# Side-chain replacements in a minibinder against a Bacteroidota TIM barrel protein

The target was a xylose isomerase-like TIM barrel domain-containing protein from Bacteroidota.

Target sequence: MGYHSHNFEFPPIEDIVPYDLLLERTDKELLKMEADLFWITKAGVDPVAYFQKHPGRFPLWHVKDMEKGSEQFAEVGHGIITFDRIFAARQLAGLKHWFVEQDQTSREPFESLAMSRDYILKKNY

Starting binder sequence: GDDDDDADRVRKAKLLFDPDGEIDLVILEAYDKDGGRTVSAYALDEDDPNNFRPATVDDVRDVVAEFERDGASADEVREVLDNMQ

All structures and outcomes described here are computed predictions, not laboratory measurements.

(1) Phe17Met, in the binder's first strand, was expected to reduce affinity relative to the starting design. Both residues formed a backbone hydrogen bond with target Trp98 and lay against Trp98 and Val100, but only phenylalanine reached target Ile120. The aromatic ring probably filled this hydrophobic patch better than the slender methionine. The starting design remained the baseline.

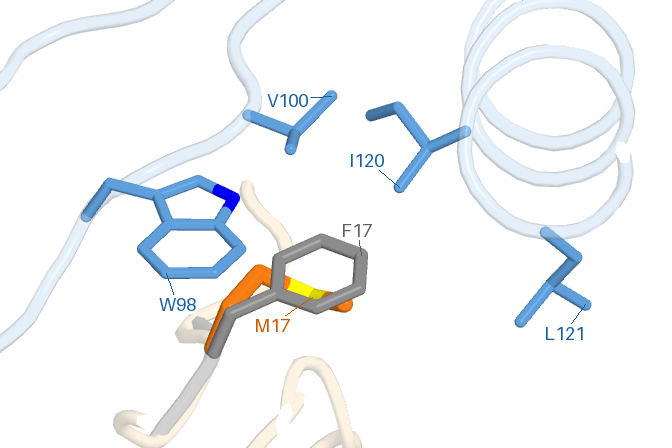
Phe17Met beside target Trp98, Val100 and Ile120, with the old side chain in gray, the new one in orange and target residues in blue. Here and below, any dashes link polar atoms that lie close in one sampled model; the text counts only contacts that most of the models share.

(2) Ser73Asn, in a binder loop, was favored by the calculation. Serine had only grazed target Met1, Gly2, Glu34 and Leu60, whereas asparagine settled against Glu34 and hydrogen-bonded to it. The longer side chain plausibly brought a donor within reach of the carboxylate. This mutant became the baseline.

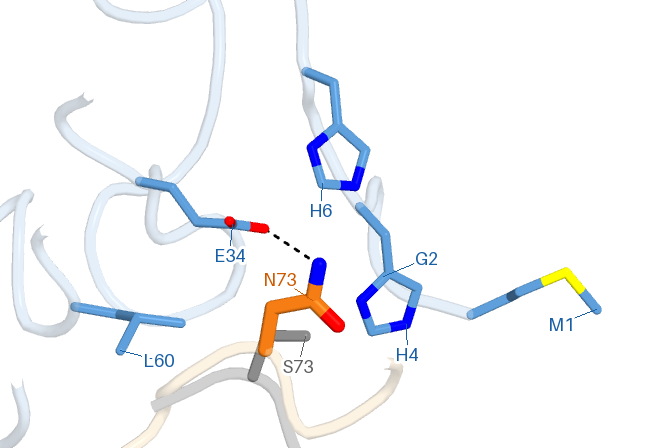
Ser73Asn with target Met1, Gly2, Glu34 and Leu60.

(3) Phe17Met, now in the presence of Asn73, was predicted to be severely damaging. The contact with target Ile120 again disappeared, and binder Val10 and Pro19 parted from target Phe110 and His97, respectively. Binder Val26 and Tyr42 met target Phe110, and binder Ala13 gained a backbone hydrogen bond to target Gln102, but these additions evidently did not compensate. The replacement was discarded.

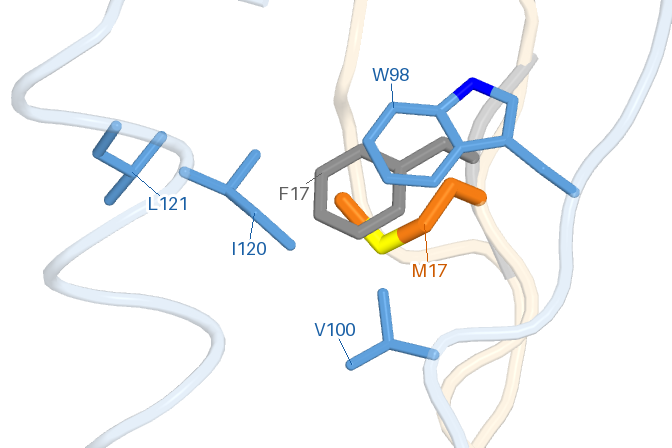
Phe17Met with target Trp98, Val100, Ile120 and Leu121.

(4) With Lys14Arg/Phe17Gly/Phe67Tyr, the modelled interface deteriorated. Arginine preserved the first strand's salt bridge to target Glu101. Glycine kept the backbone bond to target Trp98 but gave up all packing against Trp98, Val100 and Ile120, while tyrosine, in the binder's first helix, held target Leu60 and His97 but lost Phe99. Emptying the hydrophobic patch was a likely cost, although the three effects could not be separated. The baseline was unchanged.

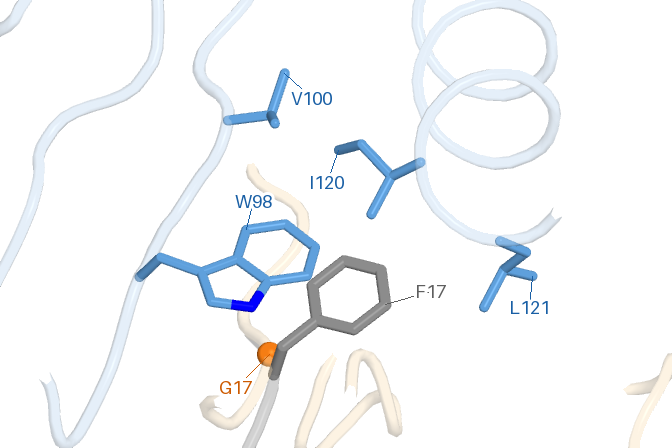
Phe17Gly with target Trp98, Val100 and Ile120.

(5) Lys14Arg/Phe17Met/Pro19Glu was expected to enhance affinity. In the loop after the first strand, proline had simply rested against target Lys96 and His97. Glutamate gave up His97 but formed a salt bridge with Lys96, and its backbone hydrogen-bonded to both Lys96 and target Arg90. The backbone of neighboring binder Asp18 also bonded to target Trp98. Binder Arg14 kept the bridge to target Glu101 without touching Phe99, and binder Met17 still fell short of target Ile120. Unlike proline, glutamate offers a backbone NH and a charge complementary to lysine, which may have outweighed a methionine that was unfavorable alone, but Pro19Glu was not tested separately. All three replacements entered the baseline.

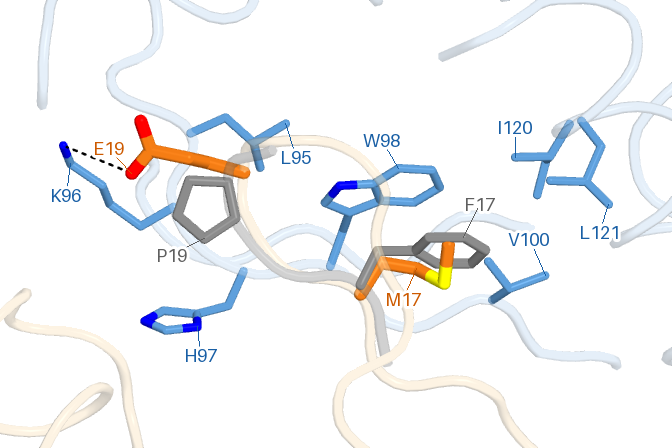
Phe17Met and Pro19Glu with target Lys96, His97, Trp98, Val100 and Ile120.

(6) Leu16Asp, in the first strand, was strongly disfavored by the calculation. Aspartate still touched target Phe99, as leucine had, but presented a carboxylate to the aromatic ring in place of a hydrocarbon. The cost of partly burying that charge probably explained the result. Binder Glu76 also left target Phe99 and approached the like-charged target Glu101. Leucine was retained.

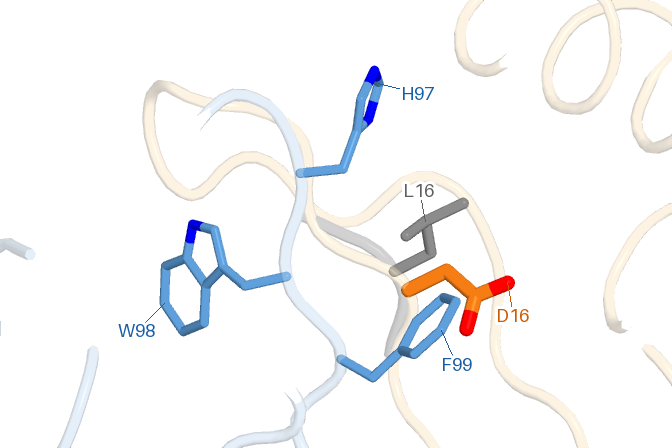
Leu16Asp with target His97, Trp98 and Phe99.

(7) Ala13Met/Val26Leu/Asp34Arg was predicted to be tolerated, without net benefit. In the first strand, methionine added target Phe110 to alanine's contacts with Pro109 and Leu113, but binder Leu28 lost its own contact with that ring, perhaps an even exchange. Position 26, in the binder's second strand, remained at the fringe of target Leu113, and loop position 34 had no stable target partner before or after. None of the replacements was kept.

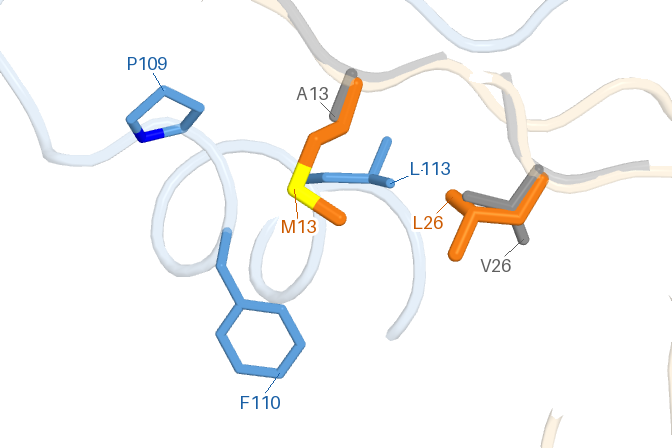
Ala13Met and Val26Leu with target Pro109, Phe110 and Leu113.

(8) Glu19Leu/Ile23Val/Val77Leu was expected to reduce affinity sharply. Binder Leu19 still lay against target Lys96, but the salt bridge and the backbone bonds to Lys96 and Arg90 were gone. The other sites changed little: binder Val23 maintained the loop contact with target Arg117, and position 77, in the binder's second helix, still only brushed target Phe99. The loss of polar anchoring at position 19 was thus the most plausible cause, though it was not isolated. The mutant was rejected.

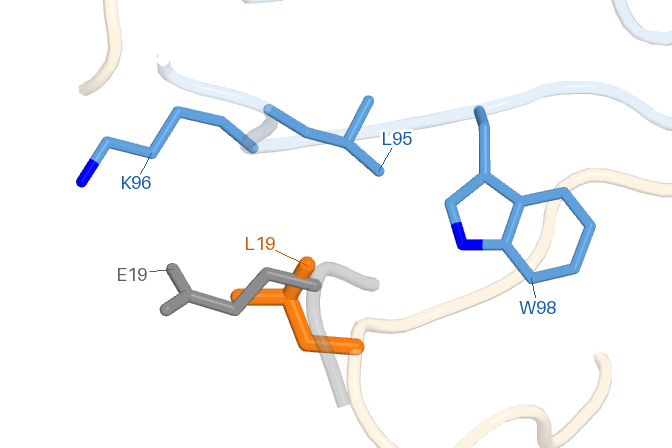
Glu19Leu with target Leu95, Lys96 and Trp98.

(9) Val10Ile, in the first strand, left predicted affinity essentially unchanged. Valine had touched target Phe110, whereas isoleucine made no persistent contact with the target, suggesting that this interaction was dispensable. The baseline kept valine.

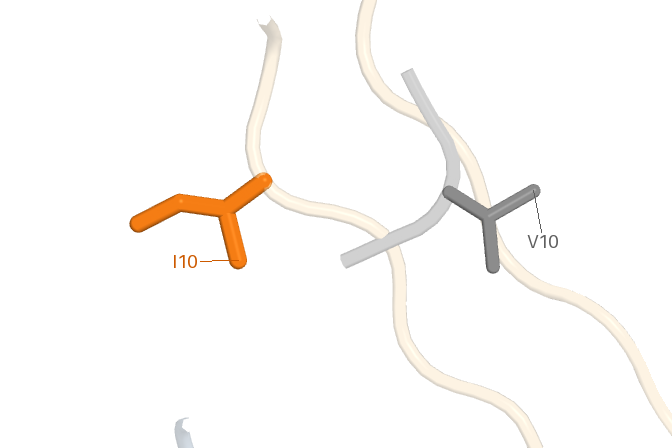
Val10Ile, with the earlier binder superimposed on the new pose and no target residue near enough to be drawn.

(10) With Ala13Leu, the modelled interface deteriorated markedly. Leucine kept the contact with target Pro109 and gained a backbone bond to Gln102, but lost Leu113. Binder Val10 and Glu76 also separated from target Phe110 and Phe99, respectively. Because methionine had been accommodated here in mutant 7, size alone was an unlikely explanation; branched leucine may have fitted less easily than a flexible, unbranched chain. Alanine stayed in place.

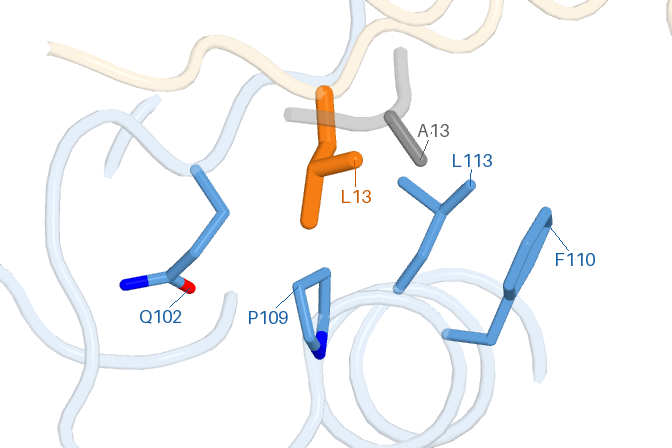
Ala13Leu with target Gln102, Pro109, Phe110 and Leu113.

(11) Leu16Met/Asp20Glu/Phe67Leu was predicted to be highly damaging. Methionine retained target Phe99 and added His97, while the replacement at loop position 20 removed a marginal contact with target Tyr125. Binder Leu67 reached only target His97, where phenylalanine had also covered Leu60 and Phe99. The salt bridge from binder Lys12 to target Asp103 was lost as well. Altering two side chains around target Phe99 may have loosened the hydrophobic packing, but no single replacement could be blamed. The baseline stood.

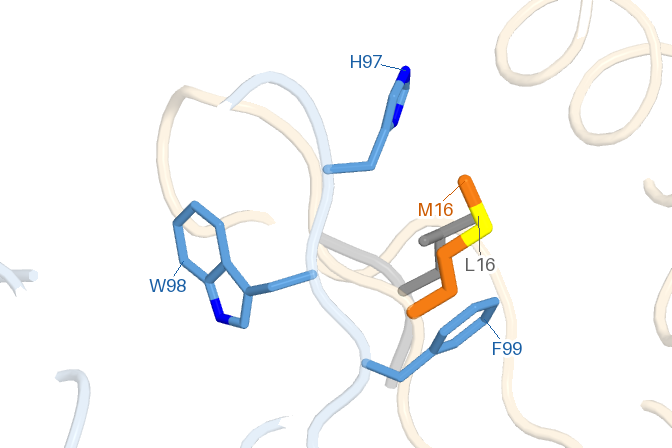
Leu16Met with target His97, Trp98 and Phe99.

(12) Glu66Arg, in the first helix, was neutral in the calculation. Either side chain only skimmed target His97, so the charge reversal probably lay too far toward the rim to matter. Binder Glu76 lost its contact with target Phe99 at no evident cost. The replacement was not adopted.

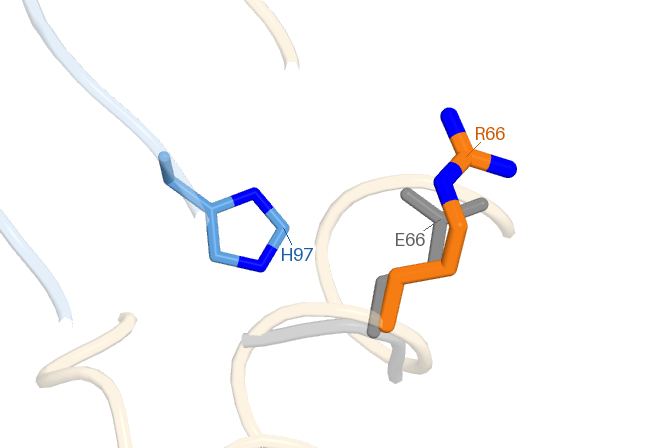
Glu66Arg with target His97.

(13) Asp18Asn/Leu28Val/Phe67Leu was expected to have little effect on affinity. Binder Asn18 kept the bond to target Trp98, consistent with an interaction made through the backbone, and Val28, in the binder's second strand, still reached target Phe110. Binder Leu67 again lost target Leu60 and Phe99, but binder Ala72 and Arg14, respectively, picked up these residues. Binder Ala13 lost its packing against target Pro109 and Leu113. Phe67Leu could therefore be absorbed in this combination, which argued against it as the sole cause of the decline in mutant 11. The baseline was retained.

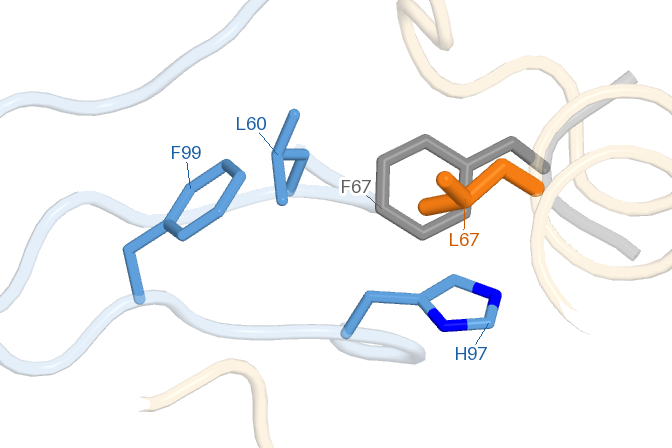
Phe67Leu with target Leu60, His97 and Phe99.

(14) Arg11Ala, in the first strand, was predicted to be tolerated. Both residues made only glancing contact with target Pro109, and no other contacts shifted, so the long, charged side chain apparently contributed little. With nothing gained, arginine was kept.

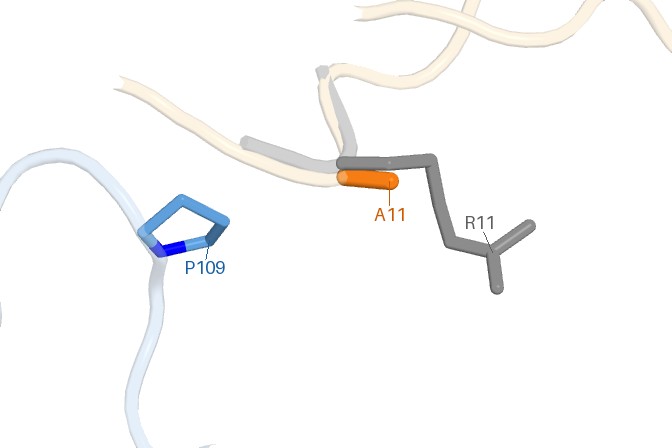
Arg11Ala with target Pro109.

(15) With Glu76Gln, in the second helix, the modelled interface neither improved nor deteriorated appreciably. Glutamine lay against target Phe99 as the similarly shaped glutamate had, while binder Arg14 lost its salt bridge to target Glu101. Either that bridge was worth little, or removing a negative charge near Glu101 offset its loss. The replacement was not carried forward.

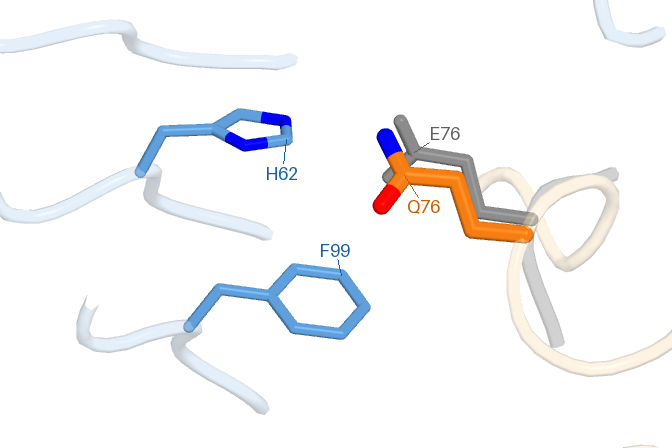
Glu76Gln with target His62 and Phe99.

(16) Arg11Met/Leu15Phe/Ala72Val was heavily disfavored by the calculation. Methionine made fuller contact with target Pro109, and valine, in a binder loop, added target Leu60 and His97 to alanine's contact with Pro59. In the first strand, phenylalanine preserved leucine's backbone bond to target Val100 and its packing against Val100, Leu113 and Arg117. These local contacts did not explain the result. The extra bulk may have shifted the binder, since its Asp18 lost the bond to target Trp98 and its Val10 and Ala13 left target Phe110 and Pro109, respectively. The mutant was set aside.

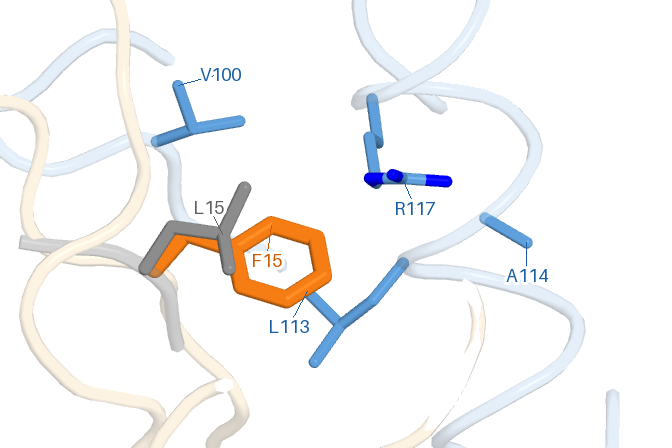
Leu15Phe with target Val100, Leu113, Ala114 and Arg117.

The best design overall was mutant 5, which differed from the start by Lys14Arg/Phe17Met/Pro19Glu/Ser73Asn. Its interface was modelled with confidence, and it was predicted to bind better than the starting design.

Final binder sequence: GDDDDDADRVRKARLLMDEDGEIDLVILEAYDKDGGRTVSAYALDEDDPNNFRPATVDDVRDVVAEFERDGANADEVREVLDNMQ

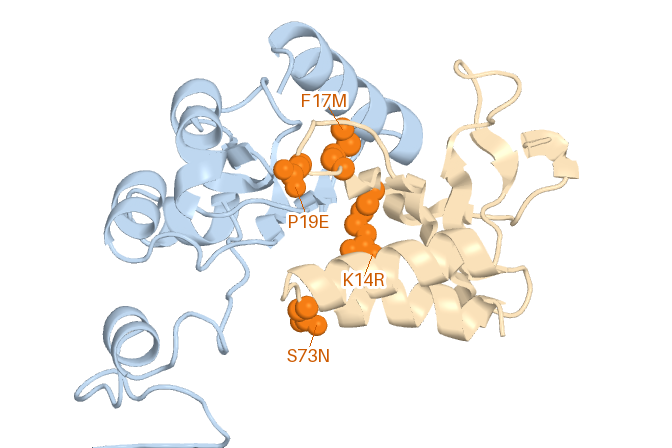
The final complex, with the target in pale blue, the binder in pale orange and the side chains of Lys14Arg/Phe17Met/Pro19Glu/Ser73Asn as orange spheres.

Taken together, the predictions favored a binder strand that paired with the backbone of target Val100 and Trp98 through positions 15 and 17 and carried hydrophobic side chains. Binder Leu15 covered target Val100, Leu113 and Arg117, binder Leu16 covered target Phe99, and the small binder Ala13 fitted against target Pro109 and Leu113. At binder position 17, phenylalanine was preferred to methionine in direct comparisons, although it was never tested alongside Glu19. Binder Phe67 extended the packing over target Leu60, His97 and Phe99, with leucine tolerated there in only one of two combinations.

Around this core, the calculation favored designs with matched polar groups in the loops: a glutamate at binder position 19, with its backbone free to hydrogen-bond, for target Lys96 and Arg90, and an asparagine at binder position 73 for target Glu34. Basic residues at binder positions 12 and 14 faced target Asp103 and Glu101, while the single replacements at binder positions 10, 11, 66 and 76 made little difference. The predictions argued against aspartate at binder position 16 and leucine at 13 and, less certainly because other replacements accompanied them, against leucine at 19 and added bulk at 15 and 72. Extra contacts were not enough in themselves, as the backbone bond from binder position 13 to target Gln102 appeared only in disfavored mutants.